# Designing an antibody against Fe2+ transport system protein A

The target is Fe2+ transport system protein A from Bacillota.

Target sequence: MSLFRAEPGNVRQVKNVSGSEKVKKFLFTLGCSEGEEITLVSVLAGNYIISLKDCRYAIDKNMAKAIELV

Starting antibody Fv, numbered sequentially along each chain: VH: EVQLVQSGAEVKKPGESLKISCKGSGYSASDLIVGWVRQMPGKGLEWMGMISVHTSVTRYSPSFQGQVTISADKSITTAYLQWSSLKASDTAMYYCAREDITPSKFRMGPWGQGTLVTVSS VL: DIVMTQTPLSSPVTLGQPASISCRSSQSLVHPGYGNVLSWLQQRPGQPPRLLIYKASNRASGVPDRFSGSGAGTDFTLKISRVEAEDVGVYYCMQMRQYPDTFGGGTKVEIK

All structures and outcomes here are computed rather than measured, so real binding may differ.

## Light CDR-L1 and target Y57

Is light Y34→W a favourable change for binding? In CDR-L1, the tyrosine rests on target Y57 and A58 and hydrogen-bonds to the A58 backbone.

Prediction: Neutral, so the starting design remains the current lead. Tryptophan covers the same residues without the hydrogen bond, suggesting that the bond matters little or that the larger ring compensates.

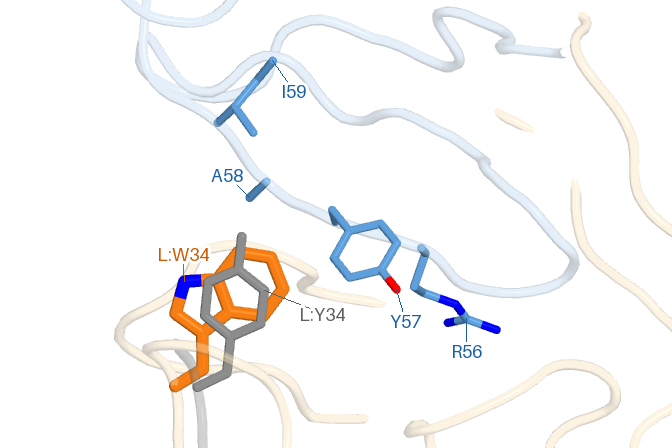
Light Y34→W beside target Y57 and A58, with the old side chain gray, the new one orange and target residues blue. Only one of the repeated predictions is pictured each time, with dashes for its possible hydrogen bonds; some don't hold up in repeat predictions, and the text doesn't count them.

Would you expect light H31→Q + P32→L to destabilise the complex? The histidine hydrogen-bonds to the backbone of target R56 and touches Y57, while the proline meets target helix residues T29 and L30.

Prediction: No, stability likely stays about the same, and the current lead is unchanged. Glutamine reproduces the histidine's contacts. Leucine keeps the proline's and also reaches target F26, with no evident benefit to the pair.

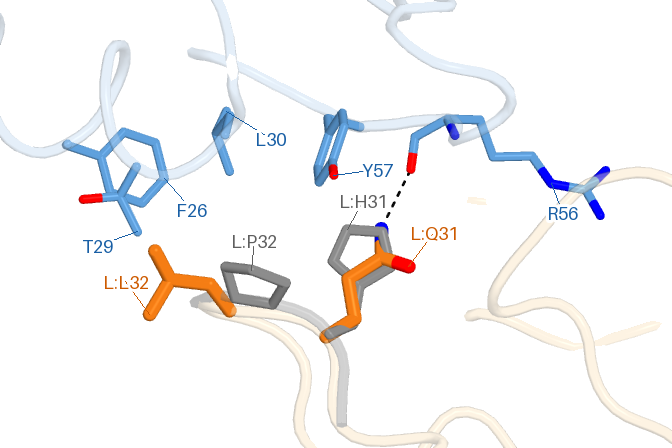
Light H31→Q + P32→L with target F26, T29, L30, R56 and Y57.

## Heavy CDR-H2 and light CDR-L3

In which direction does heavy S30→R + heavy S52→D + light Y99→F shift affinity? Heavy S30 in CDR-H1 grazes target V43 and L44, and heavy S52 in CDR-H2 grazes target V41 and S42. Light Y99 in CDR-L3 lies across target D54, C55 and R56, hydrogen-bonding to R56 and, backbone to backbone, to D54.

Prediction: Downward; affinity likely drops. The arginine remains peripheral, and the aspartate bonds to target S42, while heavy T55 loses its bond to the target V41 backbone. Phenylalanine keeps the backbone link but loses the C55 contact and, lacking a hydroxyl, the R56 bond. The blame cannot be assigned to one mutation.

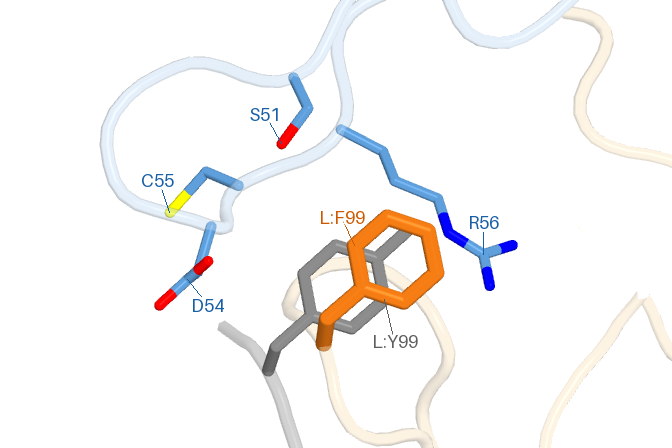
Light Y99→F with target S51, D54, C55 and R56.

Does heavy S52→D alone favour or disfavour binding? It puts a charge where serine sits at the edge of target V41 and S42.

Prediction: It strongly disfavours binding, and no reliable bound arrangement emerges. A carboxylate may be costly to strip of water beside this uncharged stretch of strand.

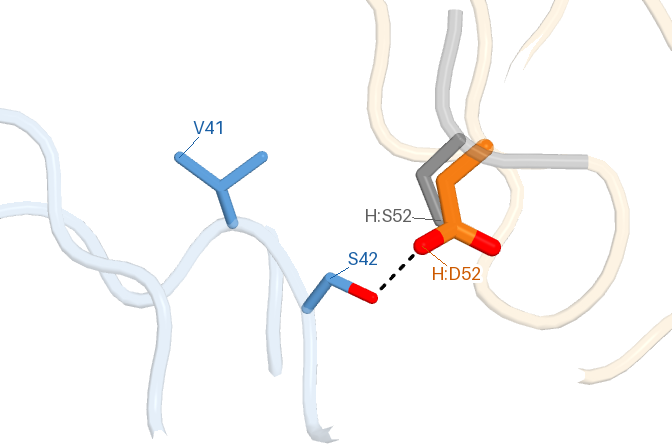
Heavy S52→D beside target V41 and S42.

Is heavy V57→M + heavy F106→Y + light M96→W favourable? The CDR-H2 valine sits against target P8, G9 and V41. The CDR-H3 phenylalanine leans on target R56, which the CDR-L3 methionine only brushes.

Prediction: No, unfavourable. Heavy M57 trades target P8 for T39, tyrosine adds a bond to the target R56 backbone, and tryptophan makes little contact. All three side chains grow, so crowding is possible, but the contacts reveal no clear cause.

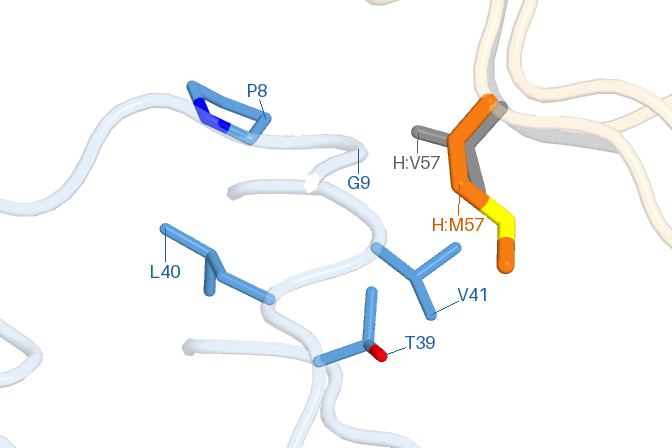
Heavy V57→M with target P8, G9, T39 and V41.

## Around target D54, C55 and R56

Would you expect light D101→N to destabilise the complex? This CDR-L3 aspartate forms a salt bridge with target R56.

Prediction: Yes, the complex is likely much less stable. Asparagine still hydrogen-bonds to the arginine, and light M96 gains contact with it. Since the amide is nearly the same size as the acid, the missing charge is the probable cause.

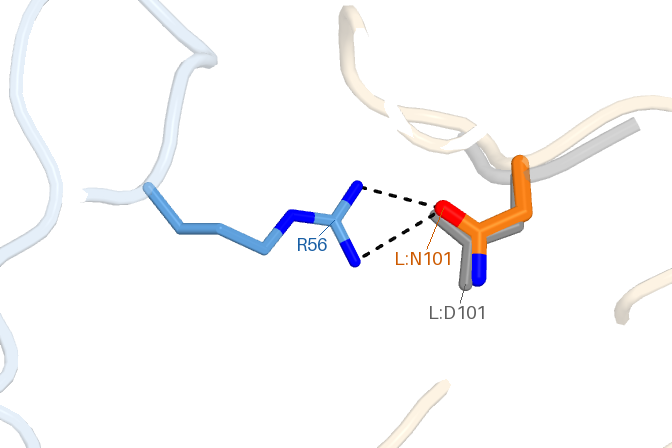
Light D101→N beside target R56.

Which way does light Y99→N move affinity? It removes the ring lying over target D54, C55 and R56.

Prediction: Downward; affinity likely falls. Asparagine retains only the D54 contacts, including the backbone bond. Heavy R59 also loses its salt bridge to target D54, and heavy F106 leaves target R56, so the ring may help organise its neighbours.

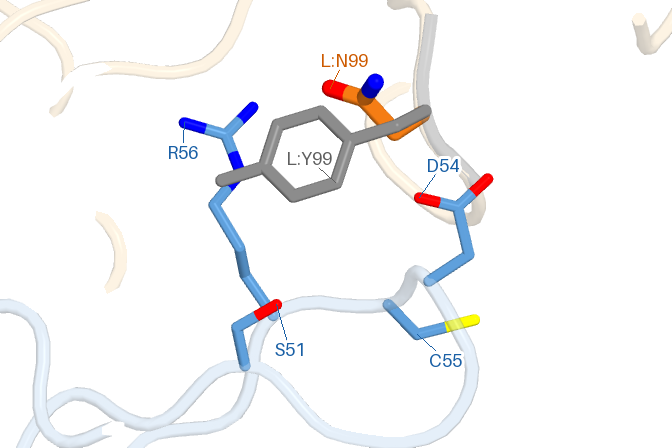
Light Y99→N with target S51, D54, C55 and R56.

Does heavy S52→D + light R97→L + light Q98→V favour binding? All three original residues make only glancing contact: the serine with target V41 and S42, the arginine with target C55 and Y57, and the glutamine with target D54 and C55.

Prediction: It strongly disfavours binding, leaving no trustworthy model of the complex. Heavy S52→D does this alone, so the two CDR-L3 mutations cannot be judged.

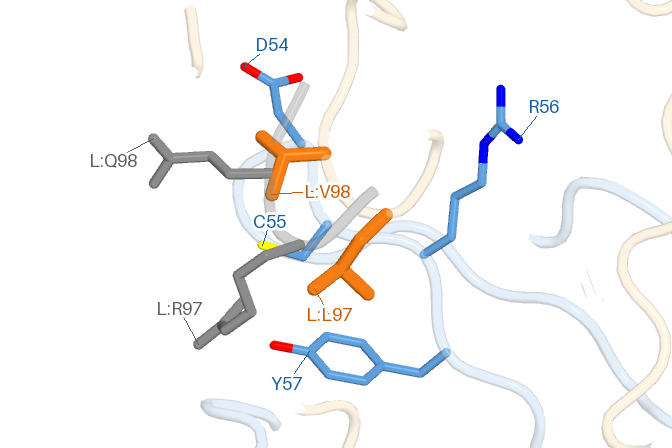
Light R97→L + Q98→V with target D54, C55, R56 and Y57.

Could heavy E99→D be a favourable change? This CDR-H3 glutamate forms a salt bridge with target R56.

Prediction: Yes, favourable, and the mutant becomes the current lead. Aspartate keeps the bridge with one less methylene. Light M96 now settles against target R56, while light Y34 loses its packing against target A58. The shorter acid may hold the arginine in a better position, with less flexibility to surrender.

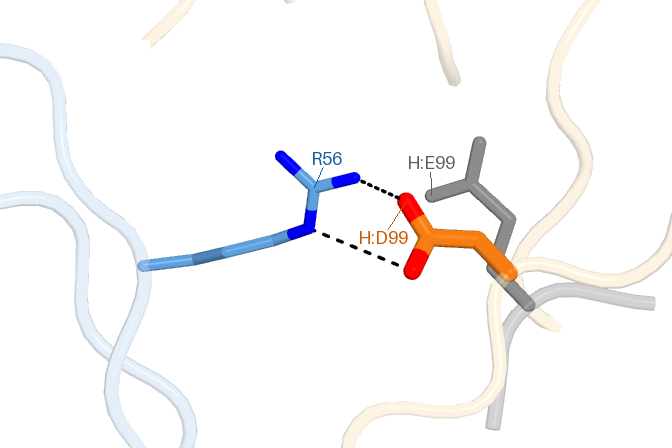
Heavy E99→D beside target R56.

Would heavy R59→G + light Y99→N destabilise the complex? The CDR-H2 arginine hydrogen-bonds to target S51 and forms a salt bridge with D54. The tyrosine covers target D54 and R56.

Prediction: Yes, likely severely. Glycine makes no lasting contact, asparagine holds only target D54, and light M96 slips off target R56. The penalty exceeds that of light Y99→N alone, which suggests that heavy R59 matters, although the current lead has changed between the comparisons.

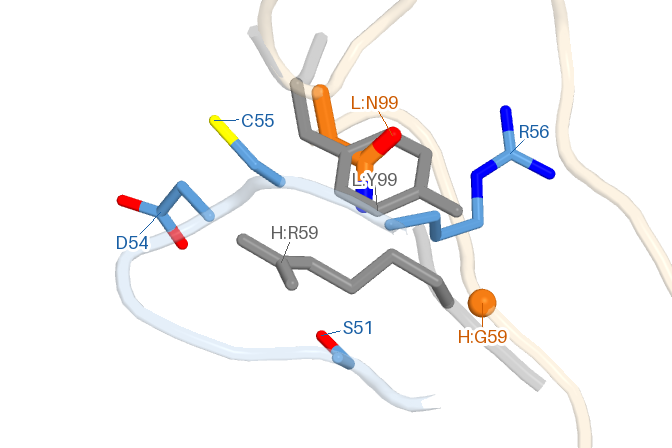
Heavy R59→G + light Y99→N with target S51, D54, C55 and R56.

## CDR-H3 and the light loops along target R56 to A58

In which direction does heavy P103→R + light H31→Q shift affinity? The CDR-H3 proline rests on target A58, while the histidine bonds to the target R56 backbone and touches Y57.

Prediction: Upward; affinity likely rises, and both mutations join the current lead. Glutamine preserves the histidine's contacts, and arginine only skims target N47. Heavy I101 gains contact with target Y57 and A58, perhaps because removing proline lets the loop settle differently. Neither mutation is tested alone, so the credit belongs to the pair.

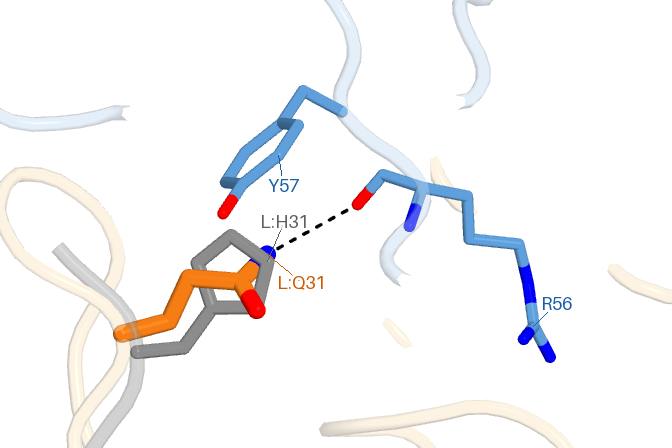
Light H31→Q beside target R56 and Y57.

Does light D101→T favour or disfavour binding? In the current lead, the aspartate still pairs with the charge of target R56.

Prediction: It strongly disfavours binding. Threonine hardly reaches the arginine, and light M96 loses contact with it too. A new backbone bond from light R97 to target R56 apparently cannot replace the salt bridge.

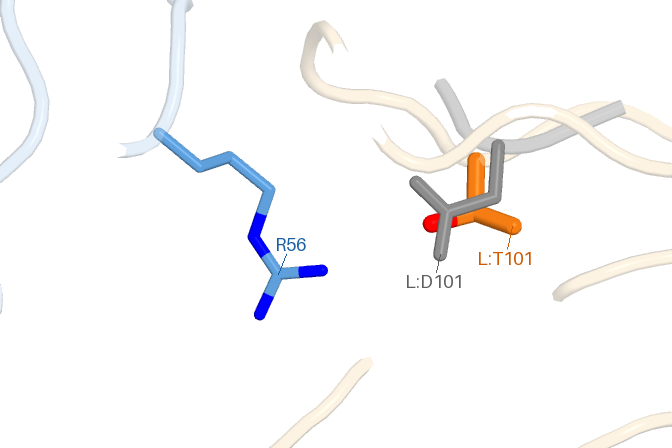
Light D101→T beside target R56.

Is heavy G109→D + light Y34→D + light Q98→F favourable? The CDR-H3 glycine has no consistent target contact. The tyrosine touches target F26 and Y57 and bonds to the A58 backbone, and the glutamine lies against target C55.

Prediction: Yes, favourable, and all three enter the current lead. Heavy D109 stays off the target, light D34 merely grazes target Y57, and light F98 keeps the target C55 contact. Heavy D31 replaces heavy S52 in bonding to target S42, and heavy F106 regains target R56. Phenylalanine may suit the nonpolar cysteine, but the contacts do not show which mutation helps.

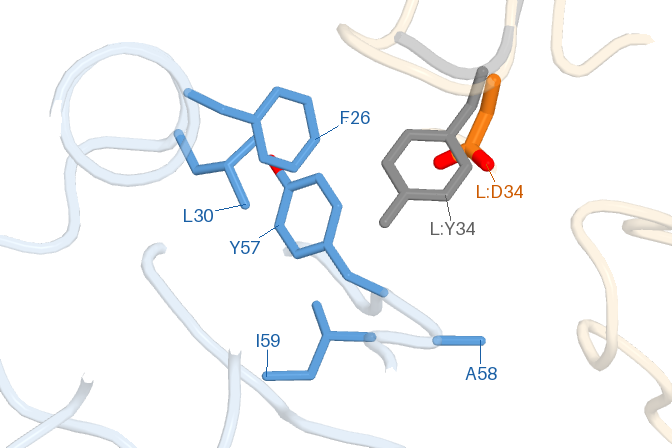
Light Y34→D with target F26, L30, Y57 and A58.

Would you expect light R97→G to destabilise the complex? This CDR-L3 arginine now has only faint contact with target D54 and C55.

Prediction: Yes, it is likely greatly destabilised. Glycine and light M96 gain backbone hydrogen bonds to target R56, but light Q31 loses its bond to that residue and heavy F106 loses its packing there. Glycine's flexibility may unsettle a loop whose shape the arginine supports.

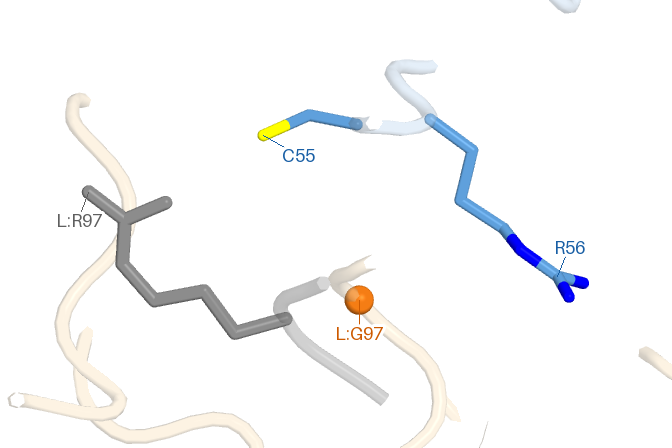
Light R97→G beside target C55 and R56.

## Target residues V41 to N47 and D54 to Y57

Which way does heavy T102→M move affinity? The CDR-H3 threonine sits against target L44 and N47.

Prediction: Neither direction; affinity is likely about the same, so the current lead keeps threonine. Methionine touches the same residues. Heavy D31 gains contact with target L44 while heavy R103 loses a backbone bond to target N47, changes that may cancel.

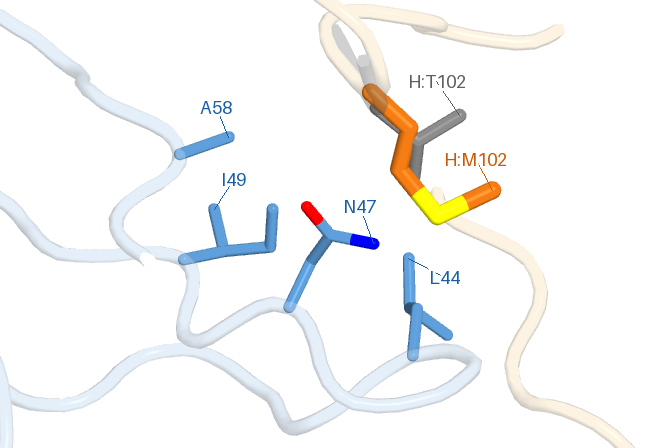
Heavy T102→M with target L44, N47, I49 and A58.

Does light D34→F + F98→N + Y99→W favour binding? The aspartate brushes target Y57, the phenylalanine contacts target C55, and the tyrosine spans target D54 to R56.

Prediction: It disfavours binding. Light F34 reaches target F26, L30 and Y57, but light N98 makes little contact, and light W99 exchanges target C55 for S51. Heavy CDR-H3 loses contacts with target N47, R56 and A58. The larger rings may displace that loop, though no single mutation is isolated.

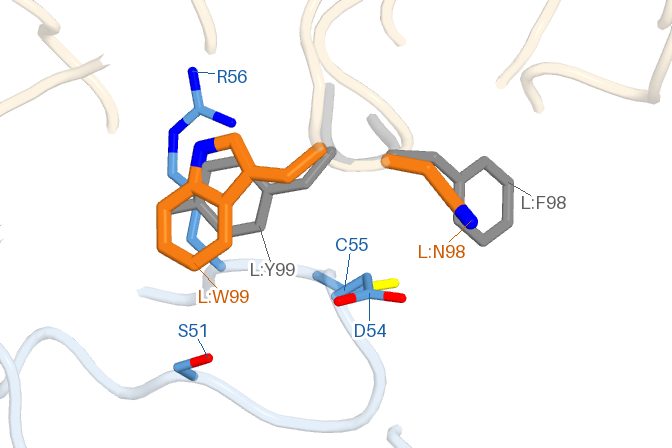
Light F98→N + Y99→W with target S51, D54, C55 and R56.

Is heavy S52→I a favourable change? The serine still lies in slight contact with target V41 and S42.

Prediction: No, highly unfavourable, and the antibody cannot be placed on the target with confidence. Both a charged and a nonpolar replacement fare badly here, so limited room is a simpler explanation than charge alone.

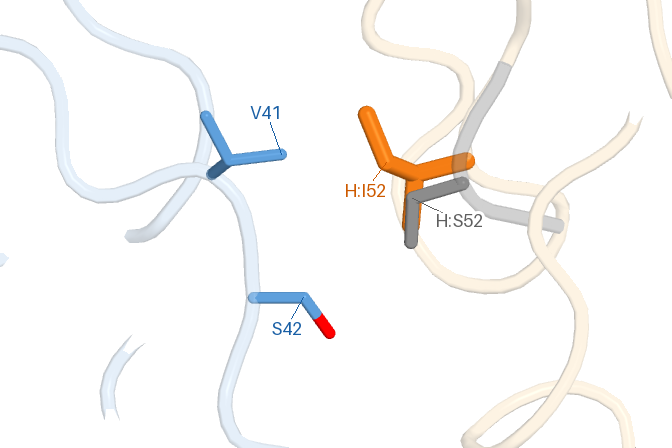
Heavy S52→I beside target V41 and S42.

Would light D101→T destabilise the complex now that the current lead carries additional acids? The aspartate retains its salt bridge with target R56.

Prediction: Yes, the complex is likely destabilised, though less sharply than before. Threonine again scarcely meets the arginine, and packing is lost between light M96 and target R56 and between light Y99 and target D54. Acids elsewhere seem unable to substitute for this one.

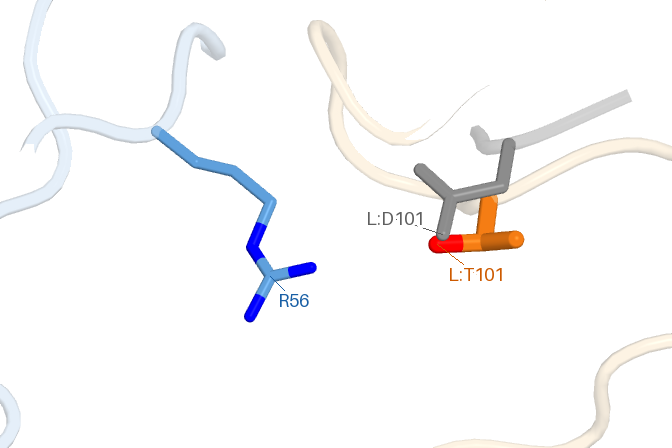
Light D101→T with target R56.

## What the target wants from a binder

The best design carries heavy E99→D + P103→R + G109→D and light H31→Q + Y34→D + Q98→F. It is predicted to be far better than the starting design, with a confidently modelled interface.

Final sequence: VH: EVQLVQSGAEVKKPGESLKISCKGSGYSASDLIVGWVRQMPGKGLEWMGMISVHTSVTRYSPSFQGQVTISADKSITTAYLQWSSLKASDTAMYYCARDDITRSKFRMDPWGQGTLVTVSS VL: DIVMTQTPLSSPVTLGQPASISCRSSQSLVQPGDGNVLSWLQQRPGQPPRLLIYKASNRASGVPDRFSGSGAGTDFTLKISRVEAEDVGVYYCMQMRFYPDTFGGGTKVEIK

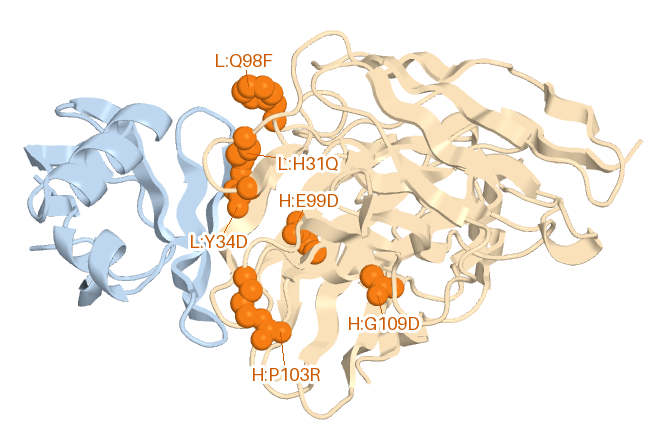
The whole final complex, with the target pale blue, the binder pale orange and side chains that differ from the start as orange spheres.

The predictions favour a binder built around target R56. Acids at heavy 99 and light 101 pair with its charge, with aspartate preferred to glutamate at heavy 99. Heavy I101, heavy F106, light M96 and light Y99 surround it with nonpolar or aromatic surface, and glutamine or histidine at light 31 bonds to its backbone. Next door, the models favour tyrosine at light 99 over target D54 and C55, and arginine at heavy 59 to engage target S51 and D54.

Toward the edges, heavy T55 and V57 cover target P8 and V41, heavy T102 meets target L44 and N47, and light P32 meets the target helix. Larger side chains at light 32, light 34 and heavy 102 bring no predicted gain in the mutants tried.

The predictions argue against neutralising light D101, enlarging heavy S52 or putting glycine at light 97. The last two positions make little contact with the target, so sparse contact is no guarantee that a residue is free to change.